# Fitting a nanobody to a glycosyl hydrolase

An aspartate flanked by two glutamates sits in a loop near the start of the target, a glycosyl hydrolase from Alphaproteobacteria (possibly one domain of it). Three consecutive residues of the binder, a nanobody, meet this aspartate.

Target sequence: MPLPEDETINALVSAASLPTRLYAALPSGIWESQDAGVVWSQRSSASALAVAVHPTNADHVVAVTGNGLFESRDGGANWTALARA

Starting binder: EVQLVESGGGLVQPGGSLRLSCTTSTSISNVILTGWYRQAPGKQRELVASINVFGITGYADSMKGRFTISRDNARNTVFLEMNNLTTEDTAVYYCNAFLLNSGGRLRRYWGQGTQVTVSS

The predicted pose of the binder on its target:
Amino acid sequence: MPLPEDETINALVSAASLPTRLYAALPSGIWESQDAGVVWSQRSSASALAVAVHPTNADHVVAVTGNGLFESRDGGANWTALARA
Amino acid sequence: EVQLVESGGGLVQPGGSLRLSCTTSTSISNVILTGWYRQAPGKQRELVASINVFGITGYADSMKGRFTISRDNARNTVFLEMNNLTTEDTAVYYCNAFLLNSGGRLRRYWGQGTQVTVSS
């Protein structure tokens, strides 16, 4: 599906090791593309402020959300909260 | 308001070549994805080629090897080079851009289209 319209975009990154893999941080969540931005899948519904991808692993993603920091090691299919005091 | 203007369409014989241009009214460095779609009479609009803000290109399988998308950021222009054209390539070709507009909202914009006709 396309990225949603009518909202802003907070971050957009391409994975250095797999440049056709993109991640976007939107108020609607974390979105992922495997085809350089043509088709997107929503990987998290938590409002997202930032996203980063590991330089050598396109499936290793960290997101800053309104619910805290989260890490995925499977391209956003599953997320683990990083500790919050 | 963002405007996209296509040019370069026309009549060409089979085996011929055309280069389409799409000029945007805003900087293409703000464009997340630019692409070319086409629509033949009675058919659905289909993606032909795309190029994203990072310069990564994509092509529909049937166009791979014959069509090349490129961009010139200084001229706010995206090009589609079409080679070895056949009558099956006859369609209206539309430029499309997905971008963050001046109001801070993601929007998709379409050009008016340019006709490509491949005929003997």

The binder's CDR3 loop runs along the target from Leu3 to Ile9, including that aspartate, Asp6. Its CDR1 and CDR2 loops cover a target strand around Leu12 and a target loop from Ala36 to Val38. Numbering is sequential along each chain and follows no antibody scheme.

Every structure and effect on binding here is a computed estimate, plausible but unmeasured. Each step alters the baseline, meaning the best design so far.

## Step 1: I56M and L106H

In CDR2, Ile56 rests on target Pro19 and Ala36. In CDR3, Leu106 pairs its backbone with target Asp6 and Glu7 and lies against Thr8 and Ile9. Could you advise whether I56M with L106H weakens or strengthens the predicted grip?

It weakens it greatly, and the baseline stays. The variant has no reliable modelled position on the target, so contacts cannot show which substitution is responsible.

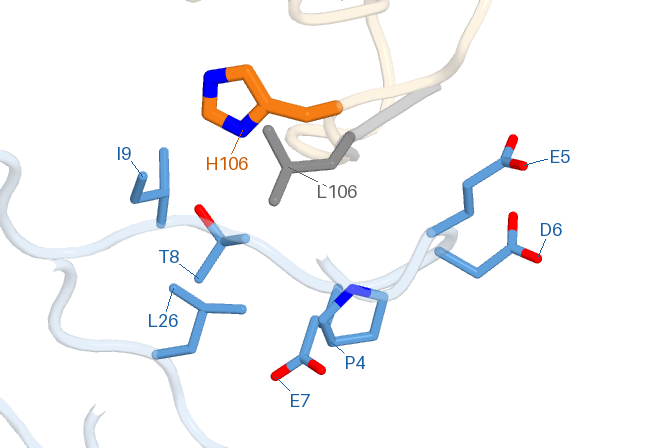
L106H is shown beside target Asp6, Glu7, Thr8 and Ile9, with the old side chain gray, the new one orange and target residues blue. Throughout, dashed lines are the polar contacts of just the one model drawn; the text follows the consensus of the predictions, so the two can differ.

## Step 2: L33N

Leu33 in CDR1 covers target Gly37 and Val38. True or false: L33N would boost the binder's predicted affinity?

False; predicted affinity goes down, and leucine stays. Asn33 only grazes target Ala36, Gly37 and Val38. These residues have no polar side chains, so an amide probably gains little in exchange for the lost hydrophobic contact.

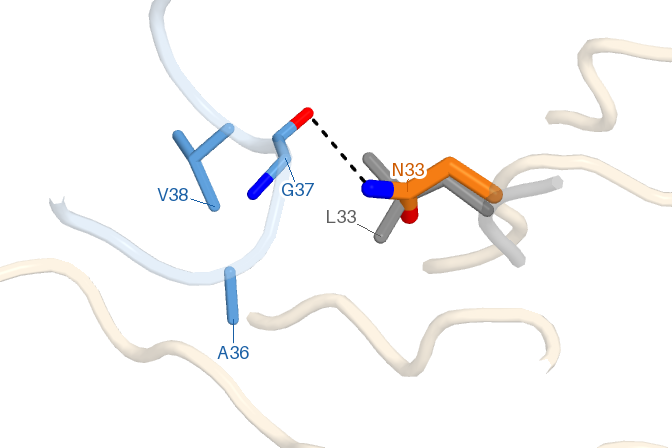
L33N is shown with target Ala36, Gly37 and Val38.

## Step 3: F54Y

Phe54 in CDR2 sits against the target's strand residues Leu12, Val13, Ser14 and Leu22. With F54Y, is the binder expected to become less sticky?

Yes, far less sticky in the prediction, so the substitution is dropped. No dependable complex emerges. Tyrosine adds only a hydroxyl, which suggests that the ring's tip lacks either room or a hydrogen-bond partner.

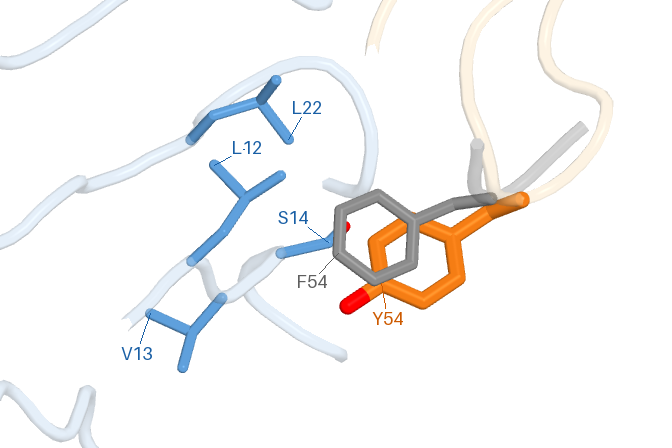
F54Y is shown with target Leu12, Val13, Ser14 and Leu22.

## Step 4: L106A

Leu106 in CDR3 touches target Thr8 and Ile9 while its backbone hydrogen-bonds to those of Asp6 and Glu7. Does L106A improve predicted binding?

Yes, and the variant becomes the baseline. Ala106 keeps the backbone pairing and the contact with target Ile9, giving up the one with Thr8. The main chain seems to do the important work here, and a small side chain may let it settle more easily against the target loop.

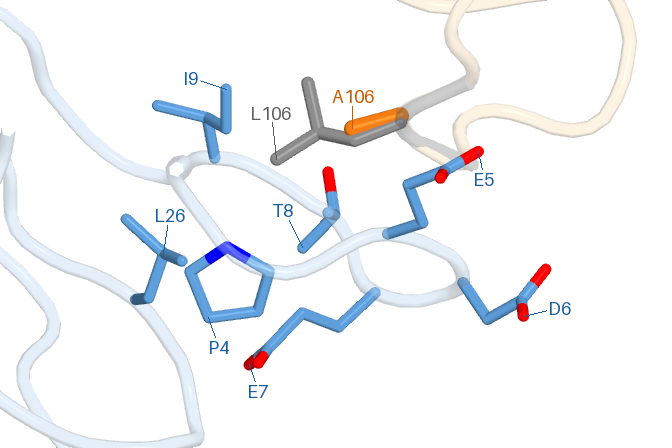
L106A is shown along the target stretch from Pro4 to Ile9.

## Step 5: F54Y on the Ala106 baseline

Phe54 in CDR2 still contacts target Leu12, Val13, Ser14 and Leu22. Is it true, as my colleague thinks, that the F54Y variant is predicted to bind more poorly than this baseline?

Yes, much more poorly, and phenylalanine stays. The binder docks differently, with Tyr54 against target Ala16. Leaving the original patch fits the idea that the hydroxyl is hard to accommodate there.

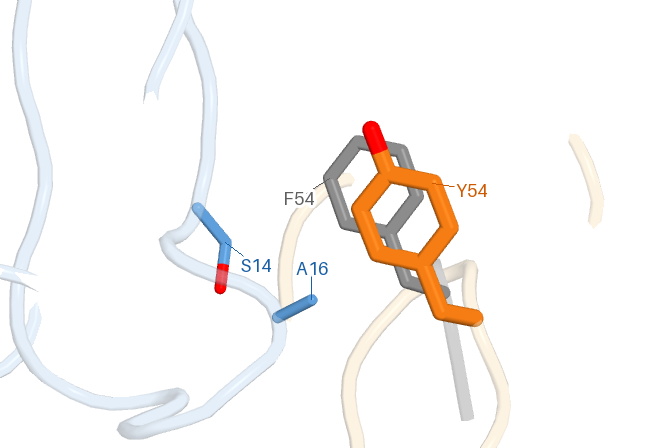
F54Y is shown with target Ser14 and Ala16.

## Step 6: F98Y and R105H

In CDR3, Phe98 leans on target Leu3, while Arg105 lies against target Asp6 and hydrogen-bonds to its backbone. Do F98Y and R105H together loosen or tighten the modelled grip?

They loosen it sharply, and neither is kept. The binder cannot be placed with confidence. A hydroxyl may be unwelcome beside the target leucine, or histidine may be too short to replace arginine's bond; the pair cannot separate these explanations.

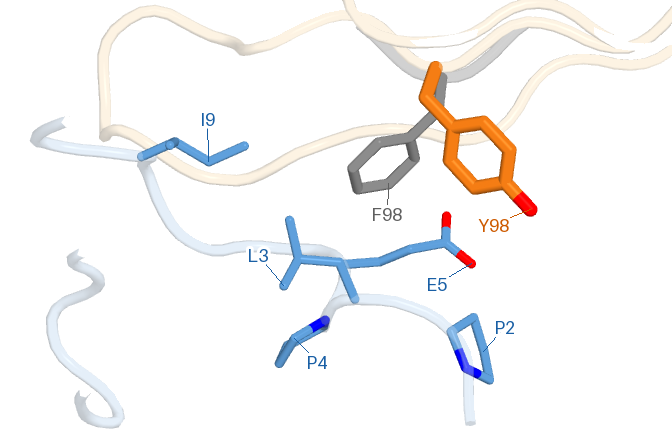
F98Y is shown with target Pro2, Leu3, Pro4, Glu5 and Ile9.

## Step 7: F54W

The CDR2 ring of Phe54 occupies the patch formed by target Leu12, Val13, Ser14 and Leu22. True or false: enlarging it with F54W would raise computed affinity?

False; computed affinity falls steeply, and the baseline stands. The binder takes another orientation, with Trp54 on target Ser14 and Ala16. The double ring is probably too bulky for the original seat, so being aromatic appears insufficient.

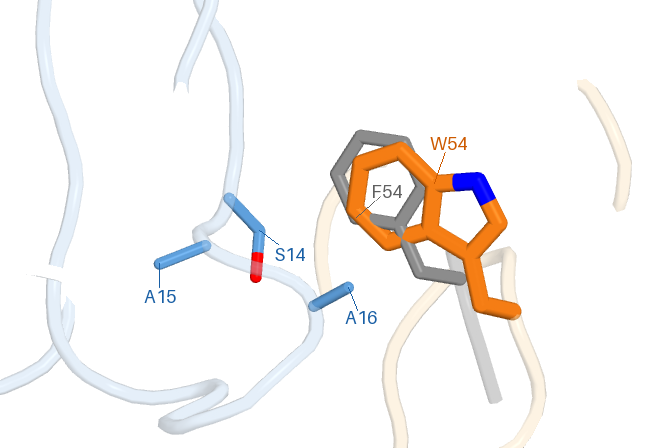
F54W is shown with target Ser14, Ala15 and Ala16.

## Step 8: G104R and R105Y

In CDR3, the backbone of Gly104 hydrogen-bonds to target Thr8, and Arg105 touches and hydrogen-bonds to target Asp6. If you can, please tell me: do G104R and R105Y make the modelled binder less sticky?

Yes, much less sticky, and both are discarded. No trustworthy arrangement is found. Replacing glycine may restrict the loop's shape, and tyrosine removes a positive charge next to target Asp6, but neither effect is isolated.

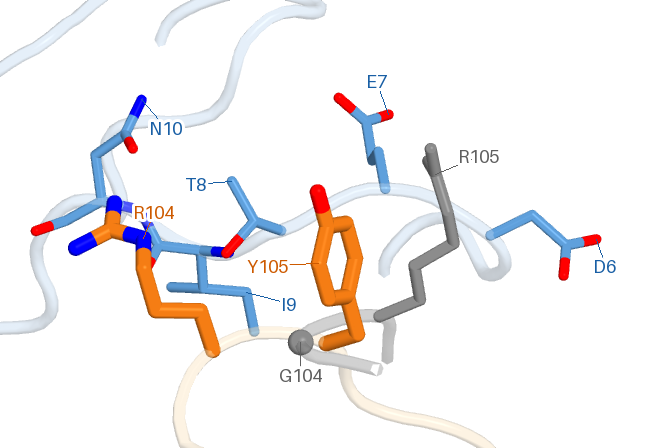
G104R and R105Y are shown along target Asp6 to Asn10.

## Step 9: I32D

Ile32 in CDR1 contacts target Ile9 in the current baseline, having touched Leu12 in the starting complex. Does I32D improve predicted binding?

No, it makes predicted binding far worse, and isoleucine stays. The variant's placement is uncertain. Aspartate would bring a charge against hydrophobic side chains, likely shedding water without gaining a partner.

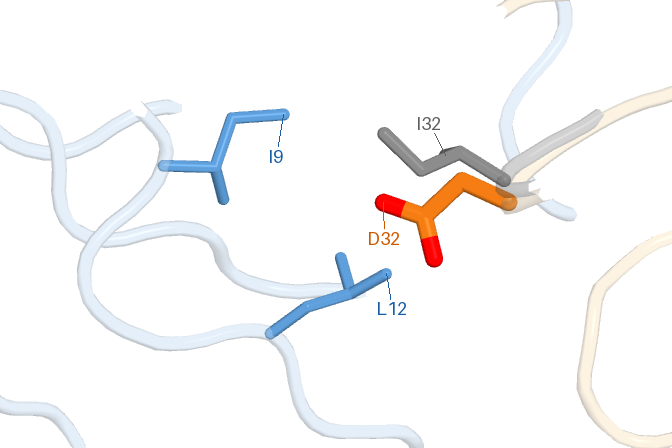
I32D is shown with target Ile9 and Leu12.

## Step 10: F54T and F98M

Phe54 in CDR2 covers target Leu12, Val13, Ser14 and Leu22, and Phe98 in CDR3 meets target Leu3. My colleague expects F54T with F98M to bind more poorly than the baseline; does the prediction agree?

Yes, by a wide margin, so both rings stay. There is no reliable complex to inspect. Threonine is probably too small to cover the strand patch, though the flexible methionine could also contribute to the loss.

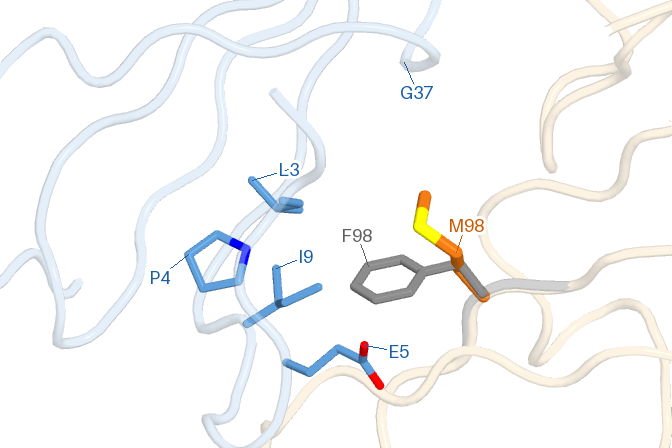
F98M is shown with target Leu3, Pro4, Glu5, Ile9 and Gly37.

## Step 11: R105N and A106N

In CDR3, Arg105 engages target Asp6, while Ala106 pairs with the backbone of target Asp6 and Glu7 and touches Ile9. Could you say whether R105N with A106N weakens or strengthens the computed grip?

It weakens it severely, and the baseline is unchanged. No convincing binding position appears. Losing a positive charge near the acidic loop may matter, as may a polar amide beside target Ile9, but their shares are unknown.

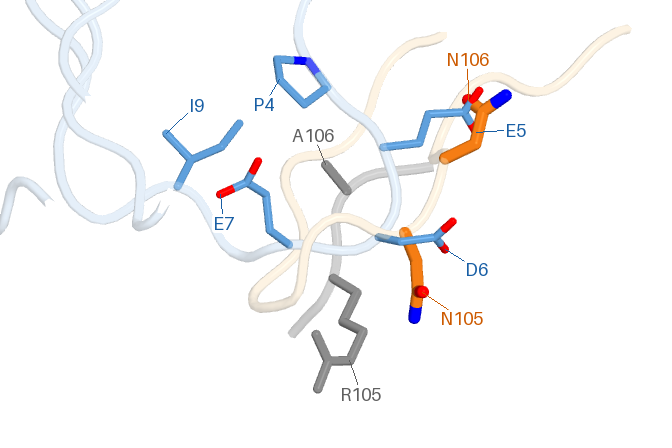
R105N and A106N are shown with target Pro4, Glu5, Asp6, Glu7 and Ile9.

## Step 12: N52V

Asn52 in CDR2 hydrogen-bonds to the backbone of target Ala36. True or false: N52V would increase the expected affinity?

False; expected affinity drops a long way, and asparagine is retained. The modelled docking becomes unreliable. Valine's side chain cannot hydrogen-bond, so it probably leaves a target backbone group covered but unsatisfied.

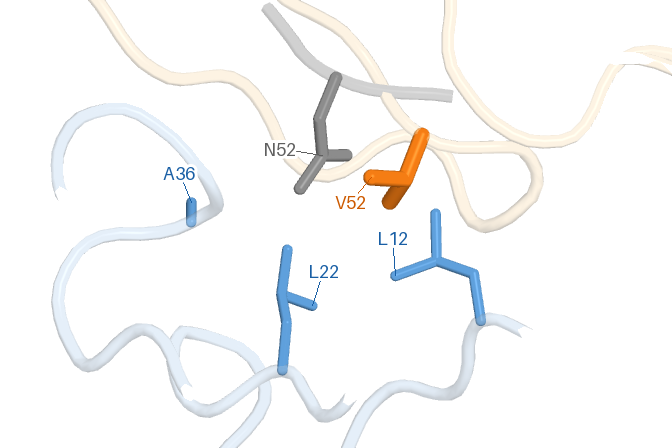
N52V is shown with target Leu12, Leu22 and Ala36.

## Step 13: S50L and G104Q

Ser50 in CDR2 just brushes target Val38, and Gly104 in CDR3 bonds through its backbone to target Thr8. With S50L and G104Q, is the binder predicted to become less sticky?

Yes, far less, and neither is carried forward. The binder shifts to a different arrangement, where Leu50 skims target Thr20 and Ala36, and Gln104 touches target Thr8 and hydrogen-bonds to the backbone of Ile9. These new bonds do not explain the loss; one or both larger side chains may disrupt the original fit.

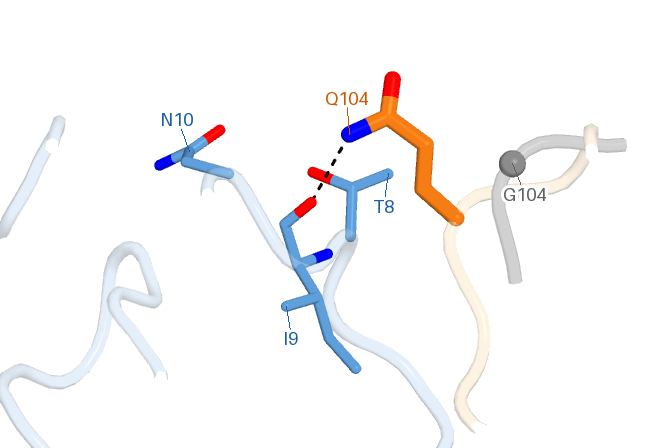
G104Q is shown with target Thr8, Ile9 and Asn10.

## Step 14: I56T and G58V

In CDR2, Ile56 rests on target Pro19 and Ala36, while Gly58 makes no consistent contact. Do I56T and G58V improve modelled binding?

Yes, and both join Ala106 in the baseline. Thr56 keeps target Pro19 and Ala36 and adds Thr20, while Val58 reaches target Val38. Threonine may suit this partly polar spot, and valine supplies hydrophobic surface where glycine has none. Either or both could account for the gain.

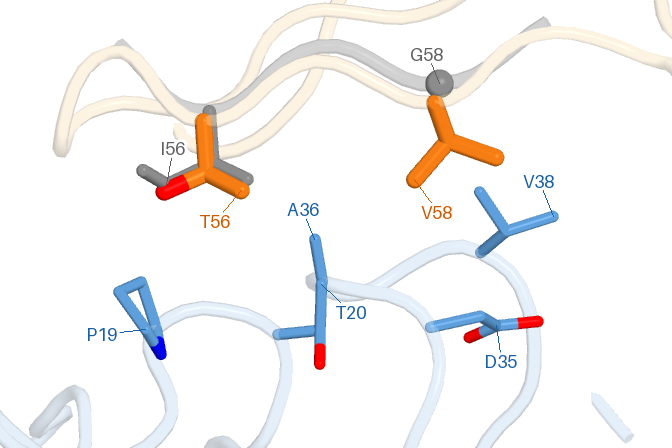
I56T and G58V are shown with target Pro19, Thr20, Asp35, Ala36 and Val38.

## Step 15: G104K and R105N

In this baseline's CDR3, Gly104 keeps its backbone bond to target Thr8, and Arg105 simply lies against target Asp6. Is it true, as my colleague suspects, that G104K with R105N gives poorer predicted binding?

Yes, your colleague's guess holds, and the pair is set aside. Lys104 only grazes target Glu7, Thr8 and Ile9. Asn105 touches target Asp6 and Glu7 and hydrogen-bonds to Thr8, but binder Arg107 no longer nestles against Asp6. The new bonds apparently fail to repay what the loop loses.

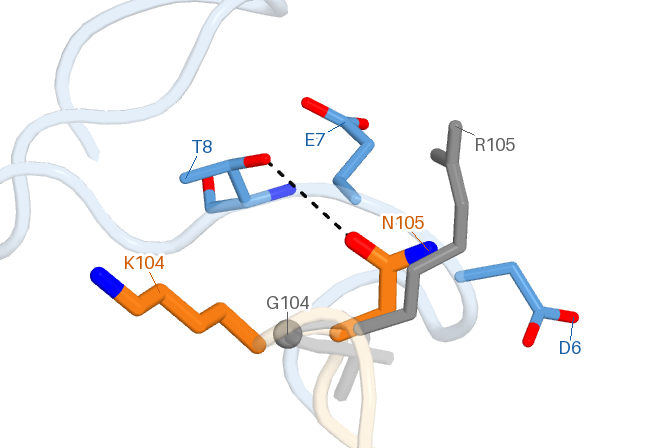
G104K and R105N are shown with target Asp6, Glu7 and Thr8.

## Step 16: S50T and L100I

Ser50 in CDR2 hardly reaches target Val38, and Leu100 in CDR3 presses on target Ile9. Would you say that S50T with L100I weakens or strengthens the predicted grip?

Neither; the predicted grip is essentially unchanged, and the baseline stays. Thr50 now sits against target Val38, and Ile100 keeps target Ile9. However, the binder's framework Leu47 loses target Val38, and its Gly104 loses the bond to target Thr8, so gains and losses may cancel.

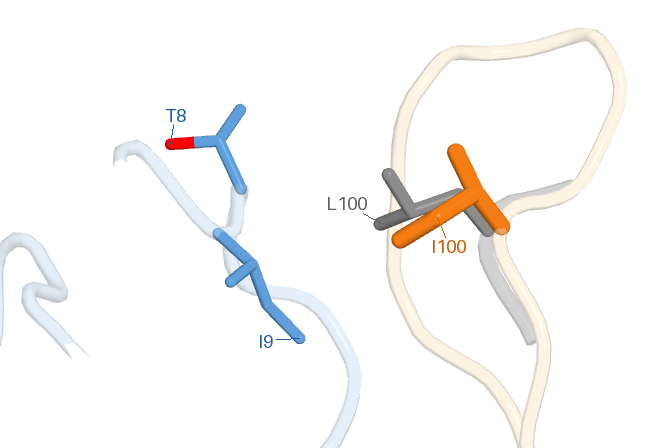
L100I is shown with target Thr8 and Ile9.

## Step 17: L33F and F54R

Leu33 in CDR1 lies over target Gly37 and Val38, and Phe54 in CDR2 over target Leu12, Val13, Ser14 and Leu22. True or false: L33F with F54R would boost computed affinity?

False; computed affinity plunges, and both are rejected. No credible placement results. Arginine's charge probably suits the leucine patch poorly, although a bulkier ring at binder position 33 may also interfere.

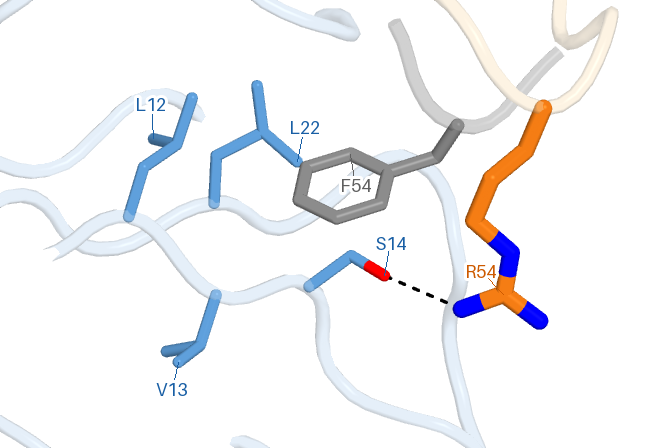
F54R is shown with target Leu12, Val13, Ser14 and Leu22.

## Step 18: R108E

Arg108 in CDR3 makes a backbone hydrogen bond to target Glu5. With R108E, does the modelled binder become less sticky?

Yes, dramatically so, and arginine stays. The prediction settles on no clear complex. Glutamate could make the same backbone bond, so a likelier cause is repulsion from the target's Glu5, Asp6 and Glu7.

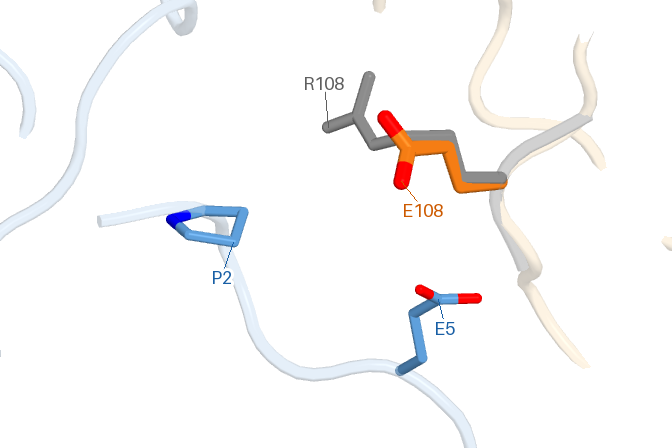
R108E is shown with target Pro2 and Glu5.

## The resulting design and what the target wants

The best design comes from step 14 and carries I56T, G58V and L106A. It is predicted to bind better than the starting binder, and its interface is modelled with confidence.

Final binder: EVQLVESGGGLVQPGGSLRLSCTTSTSISNVILTGWYRQAPGKQRELVASINVFGTTVYADSMKGRFTISRDNARNTVFLEMNNLTTEDTAVYYCNAFLLNSGGRARRYWGQGTQVTVSS

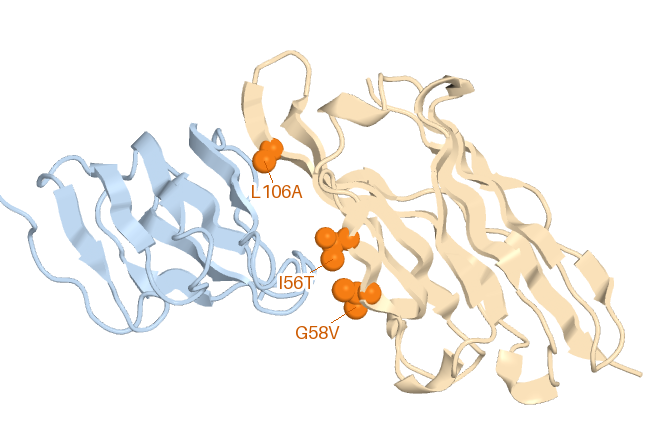
The final complex is shown with the target pale blue, the binder pale orange and the side chains from I56T, G58V and L106A as orange spheres.

On the target's strand patch of Leu12, Val13, Ser14 and Leu22, the predictions favor phenylalanine at binder position 54, where even tyrosine and tryptophan fare badly. Nearby they favor the binder's hydrophobic Ile32 and Leu33, and its Asn52 as a hydrogen-bond partner for the backbone of target Ala36. Binder Thr56 and Val58 are favored as a pair, extending contact to target Thr20 and Val38.

Along the acidic loop, the predictions favor backbone pairing with a small alanine at binder position 106. They also favor keeping the binder's Phe98, Gly104 and Arg105, though that evidence comes only from paired substitutions. Binder position 100 appears to accept leucine or isoleucine against target Ile9. Binder Arg107 forms a salt bridge with target Asp6 but is never varied.

The predictions argue against polar or charged side chains at binder positions 32 and 33, against removing the hydrogen bond at 52 or enlarging the ring at 54, and against a negative charge at 108, facing the target's acidic loop.